# Fitting an antibody to a STAS/SEC14 domain protein

A lysine projects from a helix of the target, a STAS/SEC14 domain-containing protein from Aquimarina. The starting antibody Fv pairs its charge with a glutamate and surrounds it with leucine and tyrosine side chains.

Target sequence: MITSYNLEFCDIDVYEDYTVARIHEGMITTPENLKVFLKLIDIHYKNKPFVYISHRIHSFSINPAIHAESSKIPNLIGIAVVSEDPLQKIQTQVEKVFFKKEFKHFTTIQEALVWKDEIIKKVAD

Starting Fv: VH: QVQLVQSGAEVKKPGASVKVSCKGSGYTFALYSIHWVRQAPGQRLEWIGEILPVLGYTKYNQKFKGRVTLTVDISASTAYMELSSLRSEDTAVYYCARDDLDDFYALLIWGQGTLVTVSS VL: DVVMTQSPLSLPVTPGEPASISCRSSQSLLRYGVRNLLNWYLQKPGQSPQLLIYGASDRASGVPDRFSGSGSGTDFTLKISRVEAEDVGVYYCMQSFSDPYTFGQGTKVEIK

Computed backbone of the complex, before any changes:
């Protein structure tokens, strides 16, 4: 882990080629919060390929249109959603329509990390 | 209305330090970067650095390495720029400006400027 | 550091006539293939700089439509379709692509 951020709406752990974000209970993702994430990406990754891992352990609201904006970030090569909640799996199917790159649901972080290594390796080849 | 209001003019001797304040109002202070830019008489604008309070992030123009420190007091919605080991060529108007963290990092909101005069 | 070069450095104009200012960067300012991290500011006499154009071509809120920006990569242009007396001042381009952010030399626009 390179660093971590404890923000009002989420906790973010930064790794060399992936981030893990945990949205806090009852939070709504806002355009201002997205701008902060974009700055974080610029600080830590620049043009280097990375994967975003959404670790969903709390109830919160997400606007799927945020994924359409995230698709425009060239070095964001995939999004993993990690949750054991069946409602989150259903919501992930809707969100996947908006993200034009690799997007996959997992029940454990370890599975997401194996997948992250696979897609990072594909881009390097 | 979104505003940045800076502290008043300062006169300093060479070798001293100066600390300029920039108070933001009308927005959530912690979520936006404050940049510092200076302009010596008759010269172009020169970027000094930025601070983003929510991330604890600072970035400095290498030209000022070791002499400039950017800080914030989030509860007071105030950013500070301290410049040490002052020289006569540091005589300038110092501006704070807010970027909106959009894709372009444009500086939309500017403070009124603070004249710092360094003379012996 | 990315060097920003403006032309001309002095631009006397007659009110009602067009004006054009060039800005060239020492490297491409195009990020993600679509975003030019190039912004234009006007500093009127005795005032703080004010944002006119961001992203090479987008007008900031409240900026009159006689101001327009164009260009991509390394070559950018600011145009004023009909110069007014209130448009006098020094115009700066700024790149926000690479640290440190840098400004052009400025173009002084004045009424002749």
């Amino acid at each position: 882990m390179i660093t971590s951020y404890n923000l009002e709406f989420c906790d973010i752990d930064v790794y060399e080629d992936y981030t893990v974000a945990r949205i806090h209970e009852g939070m709504i993702t806002t355009p201002e919060n997205l701008k902060v994430f974009l700055k974080l990406i610029d600080i830590h990754y620049k043009n280097k390929p990375f994967v975003y891992i959404s670790h969903r352990i709390h109830s919160f609201s997400i606007n799927p249109a945020i994924h359409a904006e995230s698709s425009k970030i060239p070095n964001l090569i995939g999004i993993a959603v990690v949750s054991e909640d069946p409602l989150q799996k259903i919501q992930t199917q809707v969100e996947k329509v908006f993200f034009k790159k690799e997007f996959k649901h997992f029940t454990t972080i370890q599975e997401a990390l194996v997948w992250k290594d696979e897609i990072i390796k594909k881009v390097a080849d | 209305q979104v505003q940045l209001v800076q502290s008043g003019a300062e006169v300093k001797k060479p070798g001293a330090s100066v600390k300029v304040s920039c108070k933001g109002s009308g927005y959530t202070f912690a979520l936006y970067s404050i940049h510092w830019v200076r302009q010596a008489p008759g010269q172009r604008l020169e970027w000094i650095g930025e601070i983003l309070p929510v991330l604890g992030y600072t970035k400095y123009n290498q030209k000022f390495k070791g002499r400039v420190t950017l800080t914030v007091d989030i509860s007071a919605s105030t950013a500070y720029m301290e410049l040490s080991s002052l020289r006569s060529e540091d005589t300038a108007v110092y501006y704070c400006a807010r970027d909106d963290l959009d894709d372009f990092y444009a500086l939309l909101i500017w403070g009124q400027g603070t004249l710092v005069t360094v003379s012996s | 550091d990315v060097v920003m070069t403006q032309s001309p450095l002095s631009l006397p104009v007659t009110p009602g006539e067009p004006a054009s200012i060039s800005c060239r960067s020492s490297q491409s300012l195009l990020r993600y293939g679509v975003r030019n991290l190039l912004n234009w500011y006007l500093q009127k006499p005795g005032q703080s700089p004010q944002l006119l154009i961001y992203g090479a071509s987008d007008r900031a809120s409240g900026v009159p439509d006689r101001f327009s920006g164009s260009g991509s990569g390394t070559d950018f242009t600011l145009k004023i379709s009909r110069v007014e007396a209130e448009d006098v001042g020094v115009y700066y381009c700024m790149q926000s692509f690479s640290d440190p952010y840098t400004f052009g030399q400025g173009t002084k626009v004045e009424i002749k």

That lysine is K39. Target residues carry no prefix, while H: and L: mark the antibody's heavy and light chains, each numbered sequentially. Every structure here, and every gain, loss or tie, is computed rather than measured. Each mutant is compared with the reference, the best design so far, from which it is made.

## 1. H:Y105->F

H:Y105, in CDR-H3, only grazes K39 and D42. What happens when it loses its hydroxyl?

Result: Predicted affinity is about the same, and the reference stays. Phenylalanine rests against K39 and D42, and L:R35 gains a hydrogen bond to the K72 backbone. H:Y57 loses K39 and H:L101 loses V36, so gains and losses may cancel.

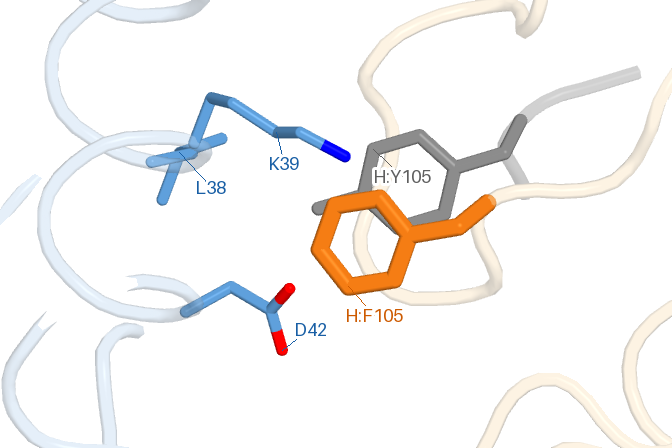
H:Y105->F, with the old side chain gray, the new one orange, and target residues L38, K39 and D42 blue. The close-ups each come from a single predicted structure, whose polar contacts are dashed; only those that persist from model to model count as bonds in the text.

## 2. H:L55->F

H:L55, in CDR-H2, lies against the hydrophobic patch of Y5, V36 and L40. How does an aromatic ring fare there?

Result: The calculation strongly disfavors it and finds no reliable binding arrangement. The rigid ring may be too bulky for the space leucine fills.

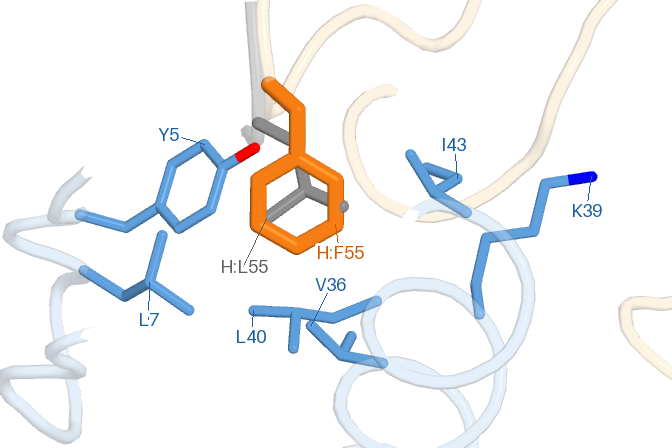
H:L55->F beside target residues Y5, V36 and L40.

## 3. H:L55->I and H:Y105->W

What if the leucine on Y5, V36 and L40 becomes isoleucine, while the tyrosine skimming K39 and D42 becomes tryptophan?

Result: The pair comes out roughly level in the prediction and is not kept. Tryptophan covers L38, K39 and D42, and H:D99 gains a salt bridge to K39. Isoleucine retains only Y5, while H:V54 and H:L101 lose V36 and H:Y57 loses K39. The larger ring may offset poorer packing elsewhere.

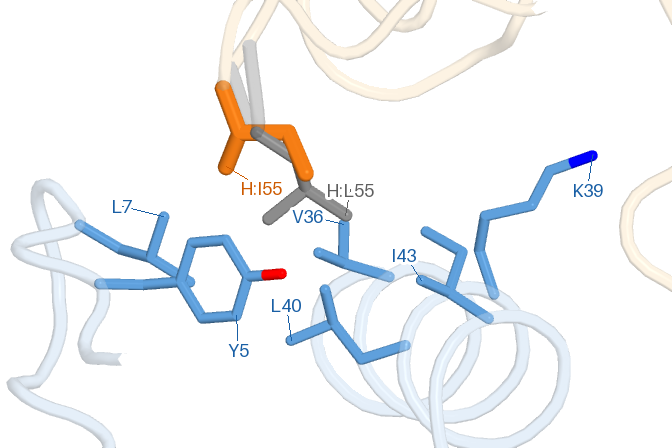
H:L55->I with target residues Y5, V36 and L40.

## 4. H:L55->M and H:L101->E

H:L55 meets Y5, V36 and L40, and H:L101, in CDR-H3, meets K35, V36 and K39. What follows when both leucines are replaced?

Result: The mutant underperforms badly in silico, with no dependable placement on the target. Burying glutamate near V36 could be costly despite the nearby lysines, but methionine may share the blame.

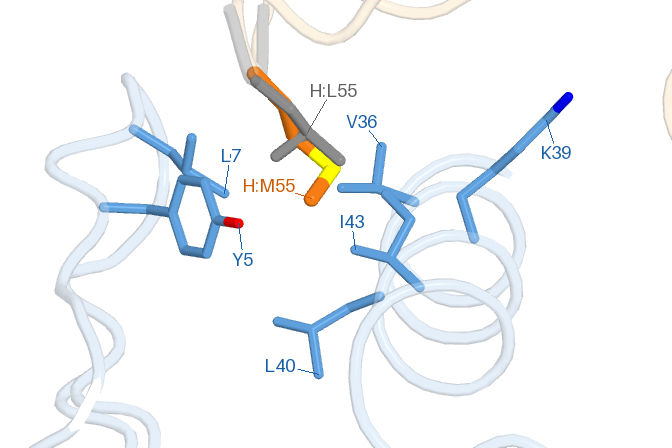
H:L55->M near target residues Y5, L7, V36 and L40.

## 5. H:Y105->Q

How does glutamine compare with the tyrosine that lightly touches K39 and D42?

Result: Predicted affinity is far lower, and the geometry of the complex is uncertain. Since phenylalanine is tolerated, as is tryptophan in a pair, an aromatic ring may help shape CDR-H3. The tyrosine's slight contacts alone do not explain the drop.

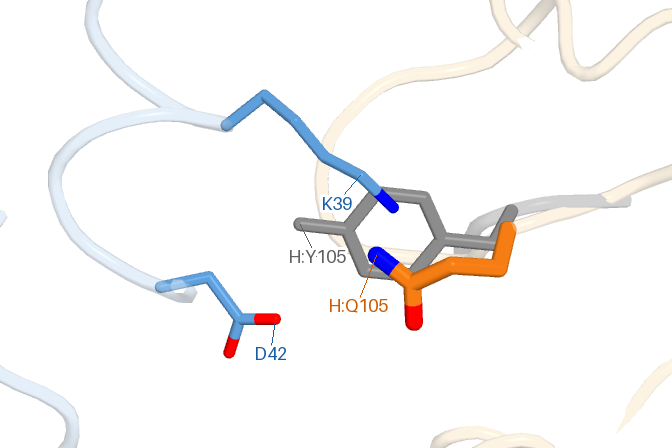
H:Y105->Q beside target residues K39 and D42.

## 6. H:Y32->F and L:Y32->I

H:Y32, in CDR-H1, leans on E32 and hydrogen-bonds to it, while L:Y32, in CDR-L1, rests on P74. What does changing both tyrosines do?

Result: This mutant comes out far behind in the prediction, with no convincing bound structure. Losing either the hydroxyl that bonds to E32 or the ring against proline could be responsible.

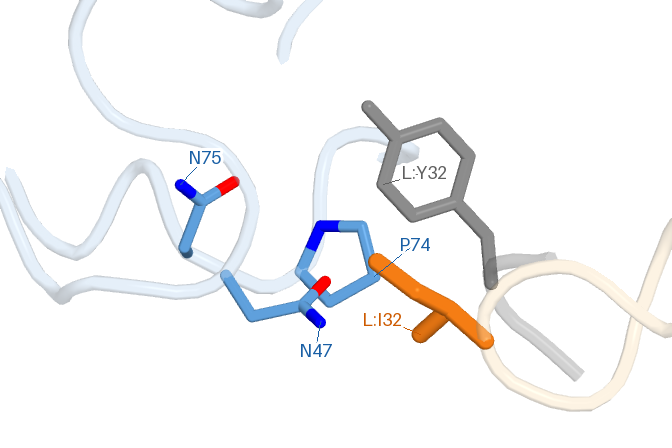
L:Y32->I, overlaid on the reference pose, with target residues N47, P74 and N75.

## 7. H:Y105->F and L:Y32->K

Suppose phenylalanine again replaces the tyrosine near K39 and D42, and lysine replaces the one on P74. How does the design respond?

Result: The modelled interaction gets much weaker, and no trustworthy pose emerges. H:Y105->F alone is neutral, so suspicion falls on the lysine, probably a poor substitute for a flat ring against proline.

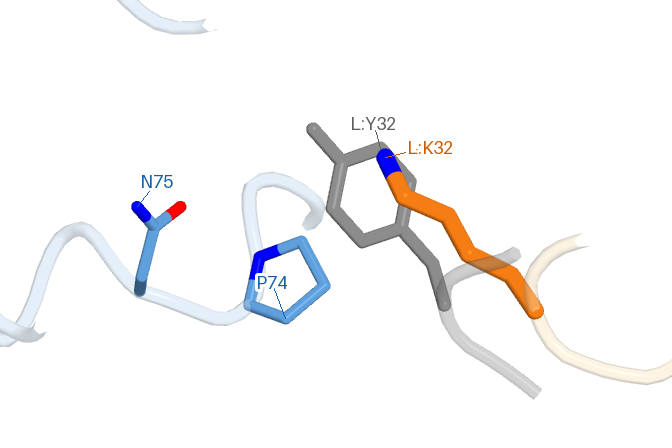
L:Y32->K beside target residues P74 and N75.

## 8. H:L31->Y and H:D100->N

H:L31, in CDR-H1, contacts E32 and V36, and H:D100, in CDR-H3, just brushes K35. What comes of enlarging the first and neutralizing the second?

Result: The pair is favored by the calculation and becomes the reference. Both new residues keep their predecessors' contacts, and H:L55 also reaches L7. Tyrosine may cover the helix more fully, but the contacts explain little, and neither substitution can be credited alone.

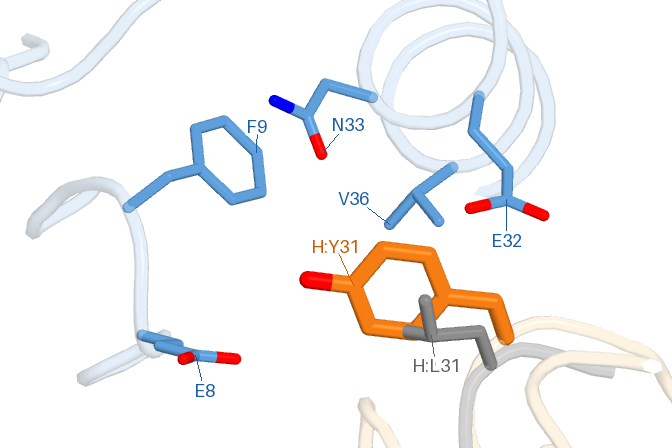
H:L31->Y with target residues F9, E32, N33 and V36.

## 9. H:Y105->F

In the new reference, H:Y105 sits against D42 and hydrogen-bonds to it. Does its hydroxyl matter in this setting?

Result: The modelled interaction hardly changes, so tyrosine stays. Phenylalanine still touches D42, and L:Y32 gains a backbone hydrogen bond to N47. The ring seems to matter more than the hydroxyl.

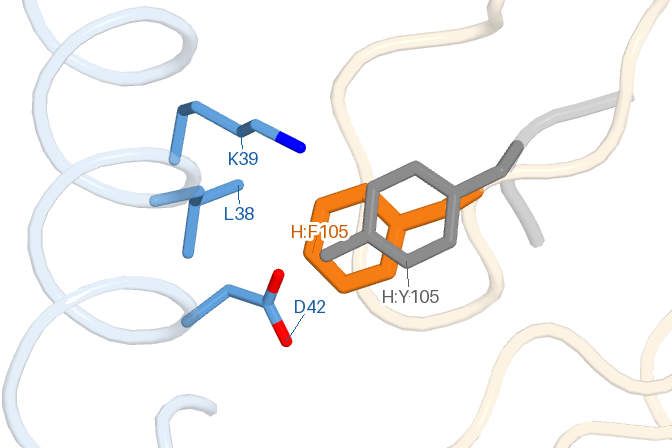
H:Y105->F near target residues L38, K39 and D42.

## 10. H:Y32->K and H:Y105->D

These tyrosines hydrogen-bond to E32 and D42, respectively. What is the effect of putting charged residues in their places?

Result: Predicted affinity is lower, and the reference stands. Lysine finds no lasting partner, aspartate only grazes K39, and H:Y31 loses V36. Both hydrogen bonds are gone, and D42 may repel the aspartate, though the two substitutions' effects cannot be separated.

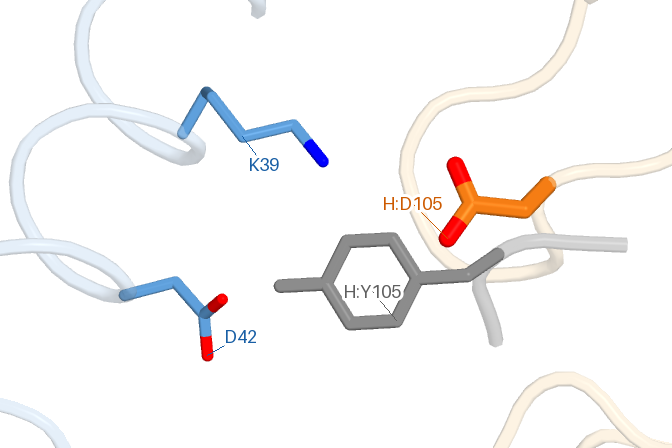
H:Y105->D beside target residues K39 and D42.

## 11. H:L55->T

H:L55 now spans Y5, L7, V36 and L40. How does the smaller, more polar threonine do?

Result: It underperforms in silico and is dropped. Threonine reaches only Y5, H:V54 loses V36, and H:Y57 loses K39. The isoleucine mutant shows these losses too, suggesting that side chains branched near the backbone cover this patch poorly.

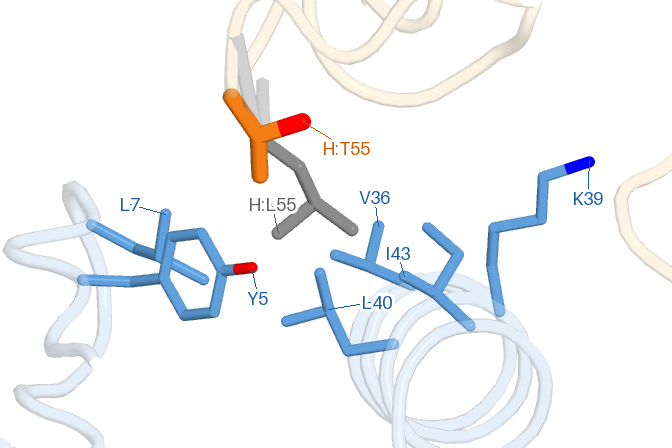
H:L55->T with target residues Y5, L7, V36 and L40.

## 12. H:L101->Q

H:L101 lies along K35, V36 and K39. What changes when it becomes a polar amide?

Result: The mutant comes out behind in the prediction, so leucine remains. Glutamine holds only K35. Elsewhere, K35 gains contact with H:Y32 and a backbone hydrogen bond from H:N100, L:R35 bonds to the K72 backbone, and L:R31 is no longer close to K46. These changes apparently fail to repay the lost nonpolar packing.

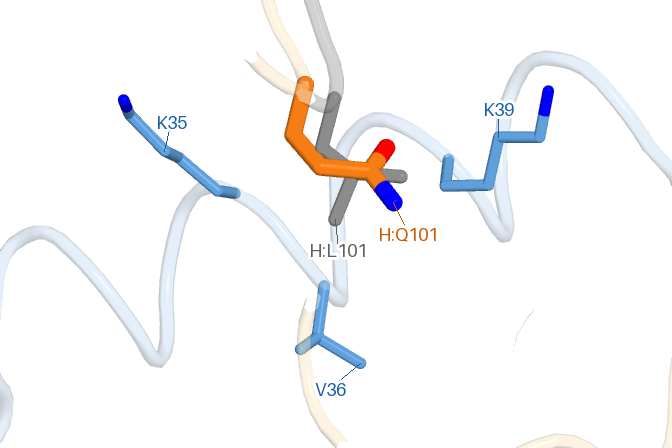
H:L101->Q near target residues K35, V36 and K39.

## 13. H:L52->R

H:L52, in CDR-H2, presses against K39. What does arginine do here?

Result: It is heavily disfavored by the calculation, which cannot place the antibody with confidence. A long, positive side chain probably crowds and repels K39, and might disturb its salt bridge with H:E50.

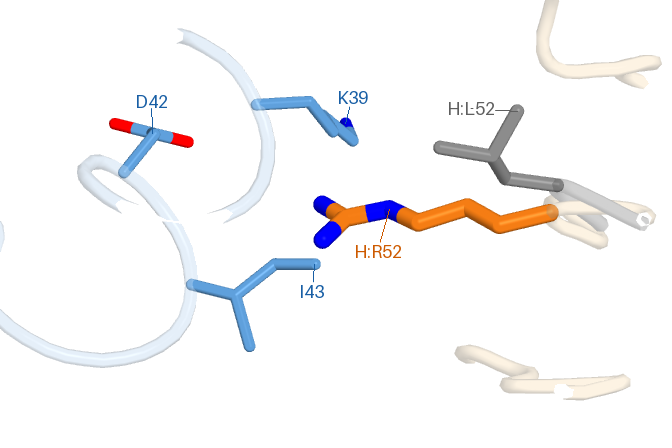
H:L52->R, overlaid on the reference pose, with target residues K39, D42 and I43.

## 14. L:R31->Y

L:R31, in CDR-L1, forms a salt bridge with D42 but also sits near the positive K46. How does an uncharged ring compare?

Result: Predicted affinity is far higher, and the mutant becomes the reference. Tyrosine lies against K46 and P74. H:L101 loses K39, but K35 gains a backbone hydrogen bond with H:Y31, contact with H:Y32 and a salt bridge with H:D99. Relieving repulsion and adding packing probably outweigh the lost bridge to D42.

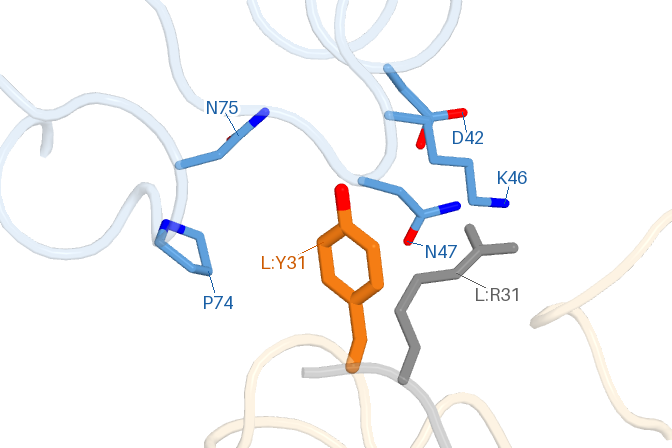
L:R31->Y beside target residues D42, K46 and P74.

## Which design leads overall?

The best design carries H:L31->Y, H:D100->N and L:R31->Y, and comes out far ahead of the start in the prediction, with a confidently modelled interface.

Final Fv: VH: QVQLVQSGAEVKKPGASVKVSCKGSGYTFAYYSIHWVRQAPGQRLEWIGEILPVLGYTKYNQKFKGRVTLTVDISASTAYMELSSLRSEDTAVYYCARDNLDDFYALLIWGQGTLVTVSS VL: DVVMTQSPLSLPVTPGEPASISCRSSQSLLYYGVRNLLNWYLQKPGQSPQLLIYGASDRASGVPDRFSGSGSGTDFTLKISRVEAEDVGVYYCMQSFSDPYTFGQGTKVEIK

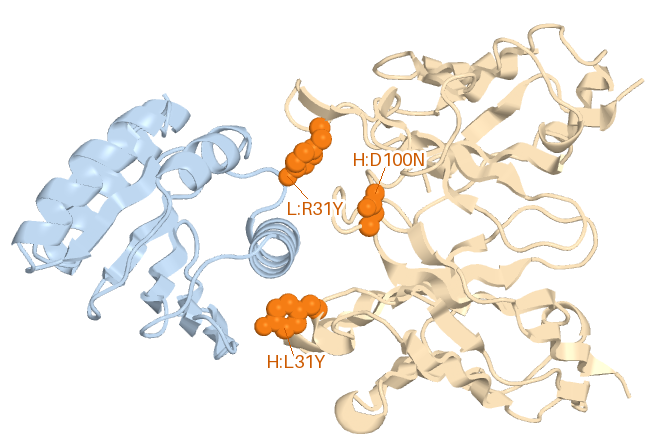
The final complex, with the target pale blue, the binder pale orange, and side chains that differ from the start as orange spheres.

## What does this target want from a binder?

Along the helix, the predictions favor acidic partners for the lysines, H:E50 for K39 and H:D99 for K35, flanked by nonpolar packing from H:L52, H:Y57, H:L101 and H:F104. Leucine at H:55 covers the Y5, V36 and L40 patch best among the residues tried. H:105 appears to need an aromatic ring beside D42, with the hydroxyl optional. Tyrosines at H:31 and H:32 engage E32, though their support comes only from paired substitutions.

At the loops around K46 and P74, the predictions favor tyrosine at L:31 and L:32.

They argue against positive charge beside K39 or K46, polar replacements at H:101 or H:105, and phenylalanine or threonine at H:55. Although this surface is rich in charges, a well-packed neutral ring can be predicted to serve better than a salt bridge that brings repulsion with it.